Q: The target is bacterial ribulose-phosphate 3-epimerase.

Target sequence: MKPIISPSLLSADFSNLERDIRLINESEADYLHLDIMDGHFVPNITFGMPVISAIKKISEKPLDVHLMIEKPERYLADFKKAGADMLAVHWEASTHLHRTIHAIRDLDMLAGVALNPHTPVTLLEDIIQDLDFVLIMSVNPGFGGQEFIKKSLDRIKELKALIIRNNSDALIEVDGGVNQDNCLSLVEAGADILVAGNAIFKAEDPLVAIQNIRNCTTEK

Starting minibinder sequence: MKLTPKEEKERKIRRRFLFFYKRMFKNLLKDYLKVKKENGGKDTKEVKIAYKQARVYLEFVLAL

Predicted complex (target, then binder):
Amino acid sequence: MKPIISPSLLSADFSNLERDIRLINESEADYLHLDIMDGHFVPNITFGMPVISAIKKISEKPLDVHLMIEKPERYLADFKKAGADMLAVHWEASTHLHRTIHAIRDLDMLAGVALNPHTPVTLLEDIIQDLDFVLIMSVNPGFGGQEFIKKSLDRIKELKALIIRNNSDALIEVDGGVNQDNCLSLVEAGADILVAGNAIFKAEDPLVAIQNIRNCTTEK
Amino acid sequence: MKLTPKEEKERKIRRRFLFFYKRMFKNLLKDYLKVKKENGGKDTKEVKIAYKQARVYLEFVLAL
């Protein structure tokens, strides 16, 4: 199976968002990945519901929303109303995860759990059958990352084994440092959905970059 | 008929993708119908975008 491609709008030109969204509409990408940051869970602030609502009016791709915020359960209905089609909350931010996951699904969104790079995959054992997907955070850009990339591959393999032994249908999403050089290794480890930002939006030809990542499992 | 290990792995992978896509399509179709009702049954730009999202995922489901 070819990987599902979710370009991360975080790497887009925020002064020309409509242009970049329309470029993704014309591409072979499957989703549009939106990173929501609150400055507390992570040391960055991105955007929220008003911007998502504007994007929803333009994007022909479903919105893959990743919440890097404290107490995300407070906003689930607001994100659905803004246009989210997939919603991932962090394990580390979710005190009542089982309740939150079912609330996301009851709002007619696909429900996912995201894990920071060092959070054990085994913490998902008792919730994995309720999930539509799991998002594995891989490497920080610019870090001495070869071993960290390797560790992310082992984490993906471990998550796949957990999915199988629990008879789960959850997909594996990977976010961080994805490009055409590592996408085959990621898919072979068990990744189903690949989030790529700079590899797409900073490429000479973003449409070709998307094709190359999507076709990483295809010979020649 | 018994599948090889490779064929069984591919069948399980395809089933997971089909399940994911069917849920996505069901939700997108529901959203389209809601948006169309809220727009008085008219094919406004908002309705057309919702329709296109749902149609694309129906096409993926049918291709699996």

A: Every structure and effect on binding here is computed, so each is a presumably reasonable guess rather than a measurement.

Q: Round 1 is R23D, in the binder's first helix. The arginine forms a salt bridge with target D132, rests against L110 and sits near the positive R105. What does the swap do?

A: Predicted affinity is far lower, and the variant cannot be placed reliably on the target. A short acidic side chain may be repelled by target D132 while covering little of L110. The start remains the parent sequence, the best design so far.

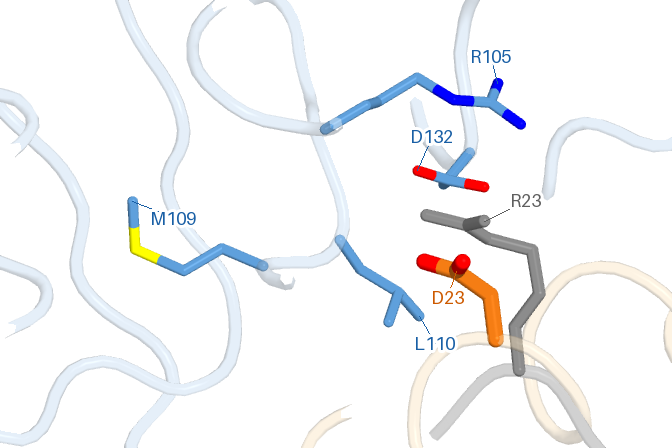
R23D laid onto the parent's pose near target R105, L110 and D132, with the old side chain gray, the new one orange and target residues blue. In every panel, a dashed line is a polar contact in that particular model; the text counts only contacts that most of the models share.

Q: Round 2 pairs Y21W with Y57L. Binder Y21, on the first helix, touches target I4, while Y57, on the second, lies against target Y31 and P62.

A: The pair is predicted to weaken binding greatly and is dropped. No dependable pose emerges. Tryptophan could crowd target I4, or leucine could fit its site poorly, but the effects cannot be separated.

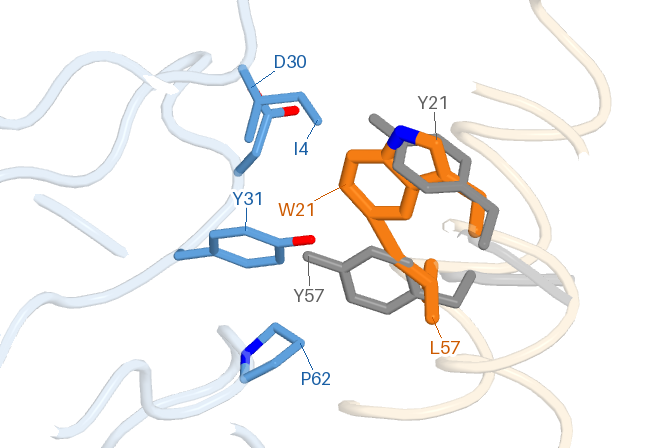
Y21W and Y57L with target I4, D30, Y31 and P62.

Q: Round 3 brings R15Y and K30I to the first helix, where R15 has a salt bridge to target D169 and K30 to target D108.

A: This variant is predicted to bind much worse, so the parent sequence stays. Its placement is uncertain. Both swaps remove a positive charge facing an acidic target loop, a plausible cost, though neither is tested alone.

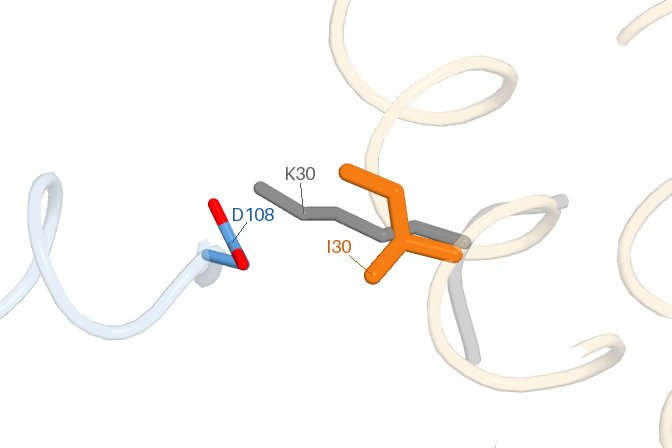
K30I superimposed on the parent's pose beside target D108.

Q: What about D31E in round 4? Binder D31 pairs with target K80 but also lies near the negative D85.

A: Predicted affinity is about the same, and D31 stays. The longer glutamate only grazes target K80, suggesting that the salt bridge offers little net benefit with another acid so close.

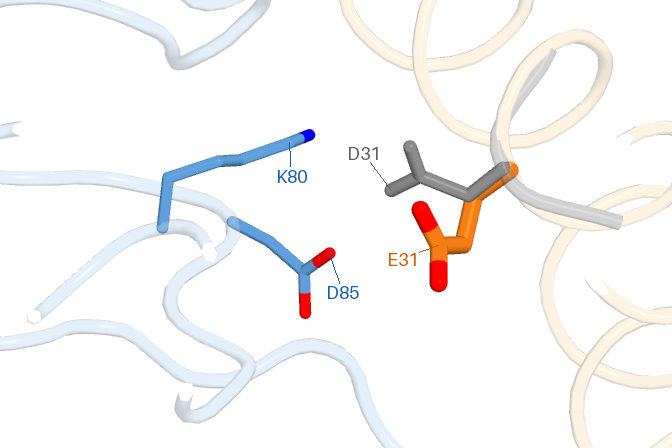
D31E with target K80 and D85.

Q: Round 5 is Y57G, removing the ring that lies against target Y31 and P62.

A: That is predicted to strengthen binding, and G57 enters the parent sequence. Glycine makes no lasting target contact, but binder Y21 now touches target Y31 and hydrogen-bonds to it. Removing the bulky tyrosine may let its neighbours settle more comfortably.

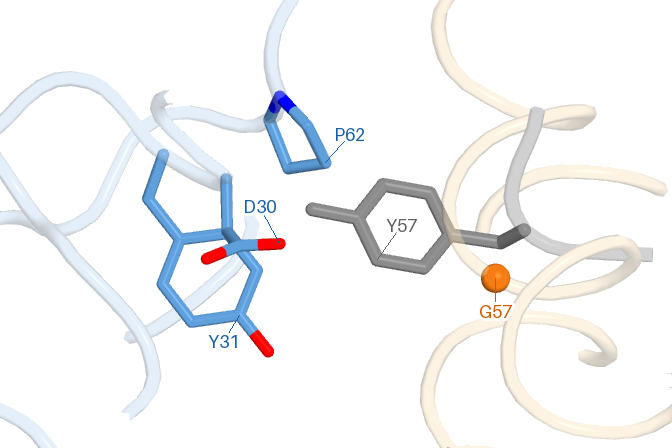
Y57G with target D30, Y31 and P62.

Q: Round 6 tries I49E on the second helix, where the isoleucine leans on target I58.

A: Predicted affinity is much lower, so I49 stays. There is no trustworthy pose to inspect, but a charge probably suits this nonpolar contact poorly, particularly with target E60 nearby.

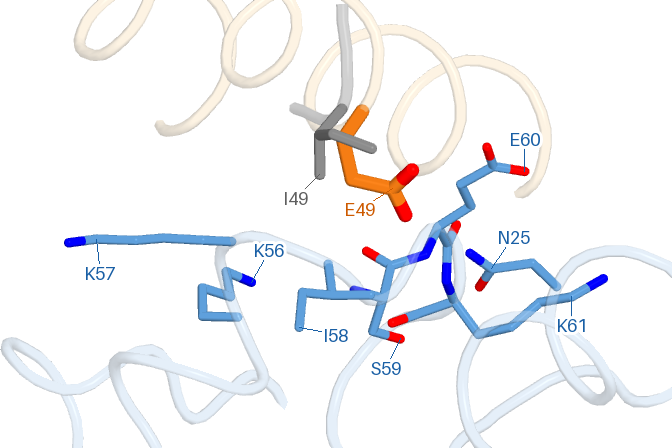
I49E laid onto the parent's pose near target K57, I58 and E60.

Q: Round 7 combines I49P, at that same contact, with R16E. Binder R16 forms a salt bridge with target D192, hydrogen-bonds to the backbone of A170 and touches D169 and L171, near the positive K160.

A: Together they are predicted to weaken binding severely, and neither is kept. The bound arrangement is unresolved. Glutamate could repel target D192, and proline could distort the binder's second helix; either might be enough.

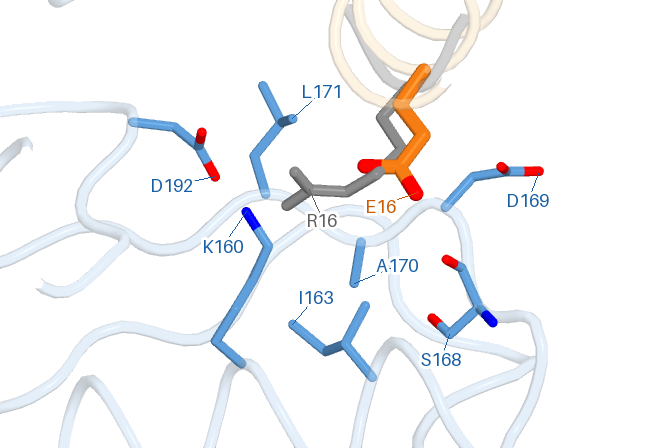
R16E on the parent's pose, with target D169, A170, L171 and D192.

Q: Round 8 takes R16E with M24L instead. Binder M24 nestles among target Y31, P62, M86 and L110.

A: This pair is also predicted to bind far worse and is discarded. It has no reliable pose. The charge reversal is again a suspect, although branched leucine might also fit less well than flexible methionine.

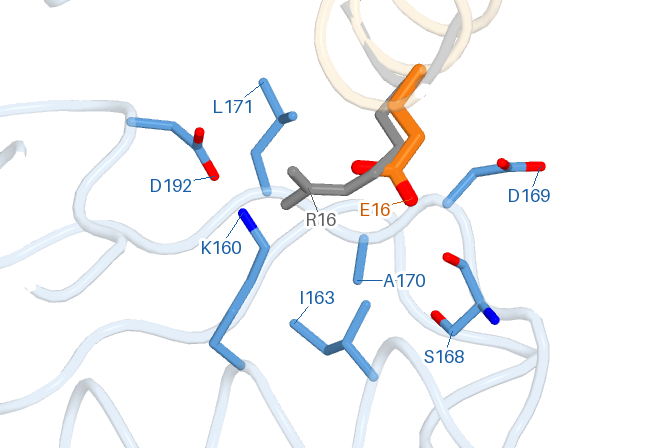
R16E overlaid on the parent's pose near target K160, D169 and D192.

Q: Round 9 is R16I with F19I. Binder R16 reaches target D192 and the loop around D169, and F19 also rests on D169.

A: Predicted affinity is far lower, leaving the parent sequence unchanged. No convincing placement appears. Isoleucine cannot supply arginine's salt bridge or side-chain hydrogen bond, which may explain the loss, but each R16 swap comes with a second change that could share the blame.

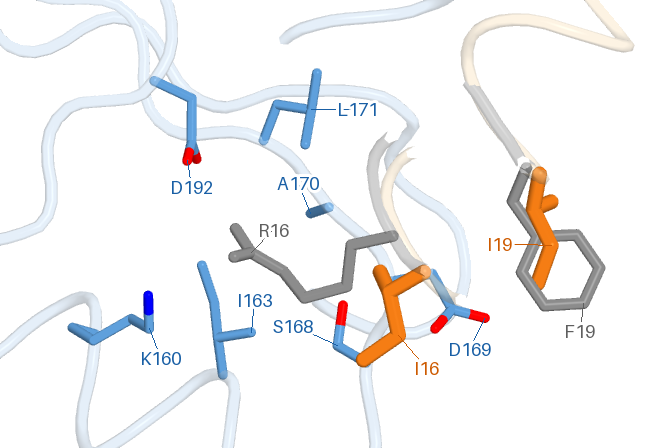
R16I and F19I on the parent's pose, with target D169, L171 and D192.

Q: Round 10 tries R23V, replacing the arginine that meets target D132 and L110 near R105.

A: The swap is predicted to weaken binding sharply, so R23 stays. Valine still touches target L110 but loses D132. Elsewhere, binder Y21 loses its hold on target Y31, binder F60 comes against that tyrosine, and binder L28 leaves target D85. The short, branched side chain may shift how the whole binder sits.

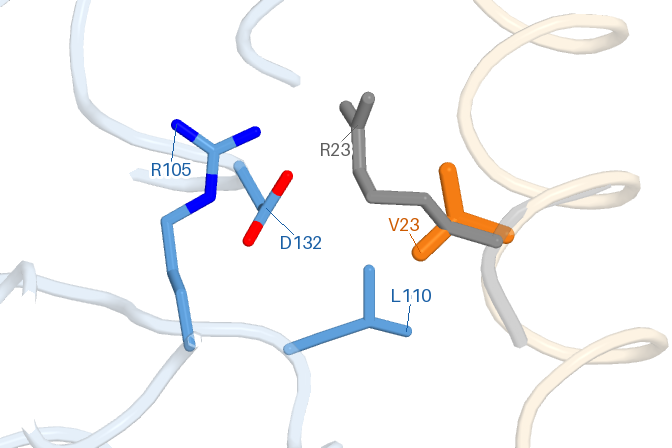
R23V with target R105, L110 and D132.

Q: Round 11 pairs K12E with F60K. Binder K12, on the first helix, has no consistent partner, while F60, on the second, touches target M1.

A: Predicted affinity is higher, and both swaps join the parent sequence. E12 forms a salt bridge with target K160, and K60 with target D30, despite the positive R214 nearby. Matching charges plausibly helps, though this round cannot divide the credit.

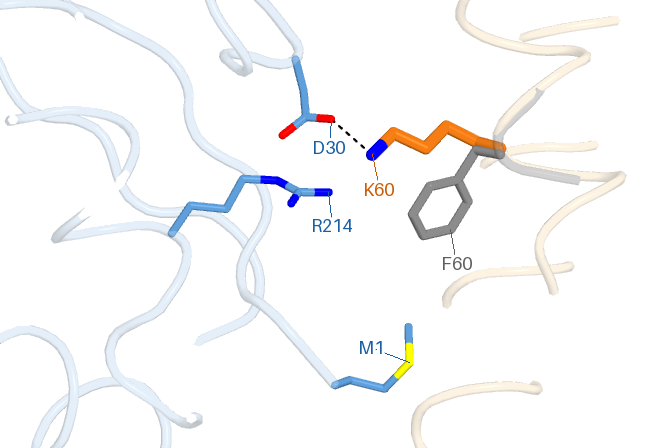
F60K with target M1, D30 and R214.

Q: Round 12 combines R23E and D31G. Binder R23 bridges to target D132 near R105, and binder D31 to target K80 near D85.

A: Predicted binding hardly changes, and the parent sequence stays. E23 only brushes target L110, and G31 has no steady partner. So the bridge to target D132 is dispensable here. Each old residue sat near a like charge, which may offset its salt bridge, but the contacts do not explain why glutamate is tolerated when aspartate and valine are so costly. Its length, D31G or the newer parent could matter.

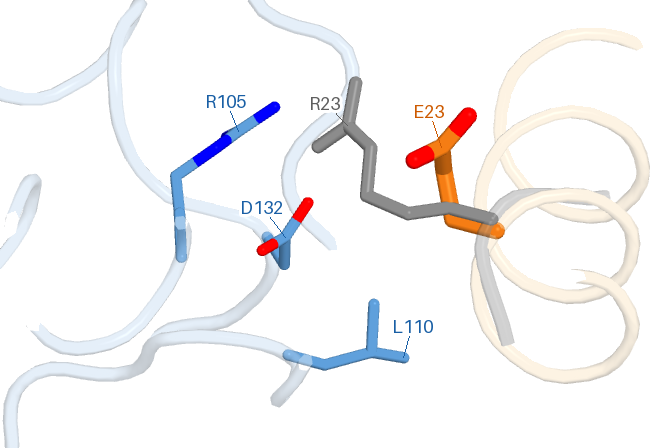
R23E with target R105, L110 and D132.

Q: Round 13 is L28F. This first-helix leucine sits against target P62 and D85.

A: The variant is predicted to bind worse and is set aside. Phenylalanine keeps the same partners, but binder Q53 loses contact with target K56 and E60, along with its hydrogen bond to the S59 backbone. The larger ring may wedge the second helix away from that loop.

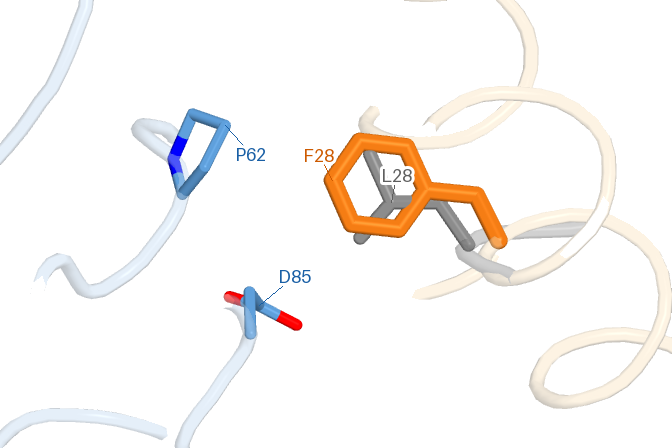
L28F with target P62 and D85.

Q: Round 14 tries G57H, where the glycine has no stable contact with the target.

A: Histidine is predicted to strengthen binding and is carried forward. It lies against target Y31 and P62 and hydrogen-bonds to Y31. Binder Q53 also gains contact with P62, while binder M24, K30 and I49 lose packing against target P62, D108 and K57, respectively. A smaller polar ring may fill this space without the crowding suspected for tyrosine.

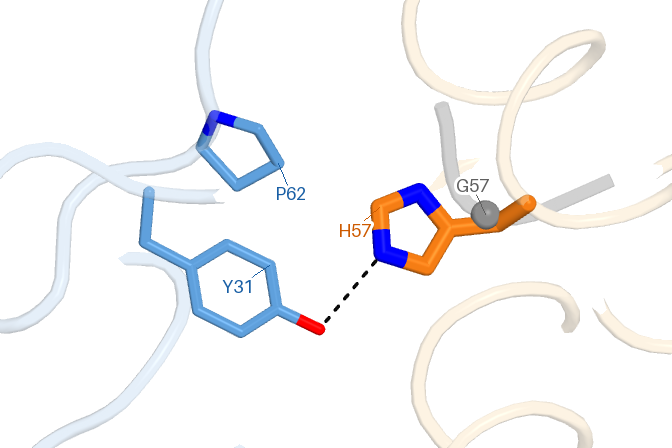
G57H with target Y31 and P62.

Q: In round 15, E12D shortens the acid that pairs with target K160.

A: Predicted affinity is essentially unchanged, and E12 stays. Aspartate makes no persistent contact, so that salt bridge seems to add little. This hints that F60K matters more in round 11, without proving it.

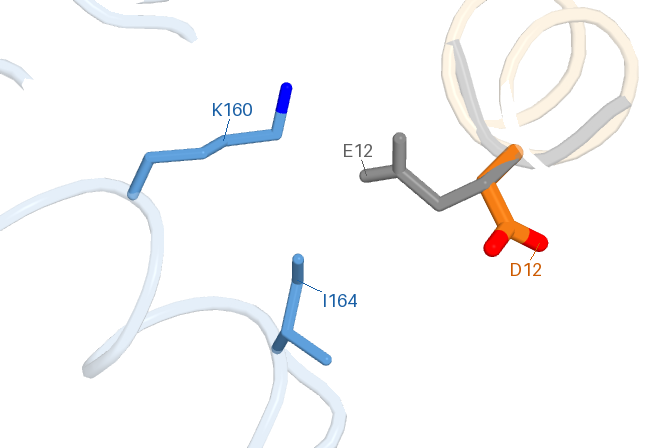
E12D with target K160 and I164.

Q: Round 16 is N27K. This first-helix asparagine touches target D108 and hydrogen-bonds to its backbone.

A: It is predicted to bind about as well as the parent sequence, which is retained. Lysine still touches target D108 and gains a salt bridge to D85, near the positive K80. The backbone hydrogen bond disappears, as does that from binder Q53 to target S59, while binder K30 settles against D108. Gains and losses may cancel.

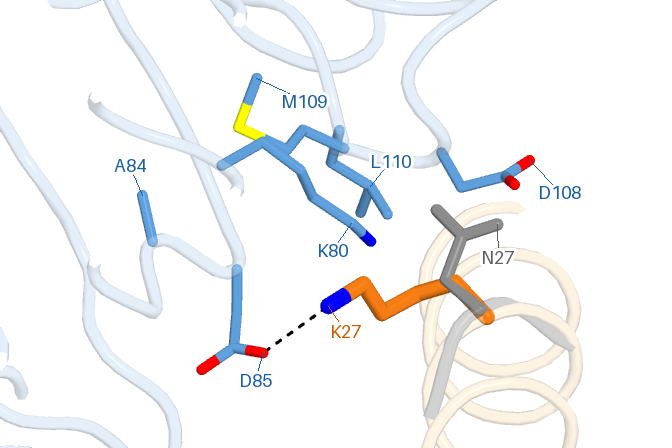
N27K with target K80, D85 and D108.

Q: Which design comes out best overall?

A: The round 14 design, which differs from the start by K12E, Y57H and F60K. Its predicted affinity is far higher than the start's, and its interface is modelled with confidence.

Final sequence: MKLTPKEEKEREIRRRFLFFYKRMFKNLLKDYLKVKKENGGKDTKEVKIAYKQARVHLEKVLAL

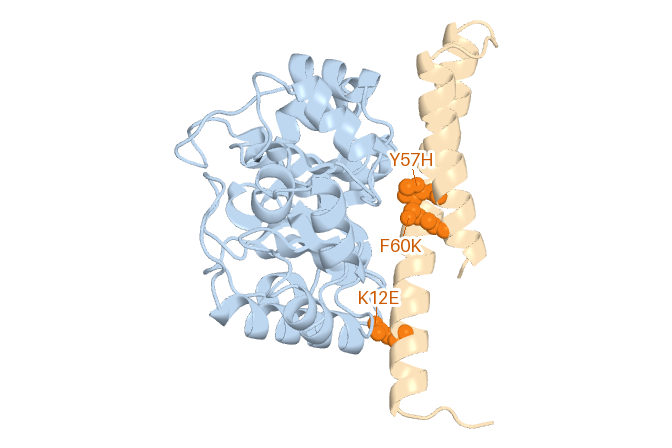
The whole final complex, with the target pale blue, the binder pale orange and side chains that differ from the start as orange spheres.

Q: What does this target want from a binder?

A: The predictions favor a nonpolar face on the first helix: binder F17, F20, Y21 and M24 cover a patch including target I4, Y31, M86, L110 and L171. That rests mainly on modelled contacts, since none is swapped alone. Around this face, they favor long positive side chains meeting target acids: R15 with D169, R16 with D192, K30 with D108 and K60 with D30, though all are judged from paired swaps. Arginine is the safest choice at binder position 23, with glutamate tolerated in one combination.

On the second helix, they favor nonpolar I49 and a modest hydrogen-bonding ring at 57, facing target Y31. Binder positions 12, 27 and 31 allow some variation. The predictions argue against aspartate or valine at 23, phenylalanine at 28, glutamate at 49, and combinations that strip the positive charge from 16, or from 15 and 30 together.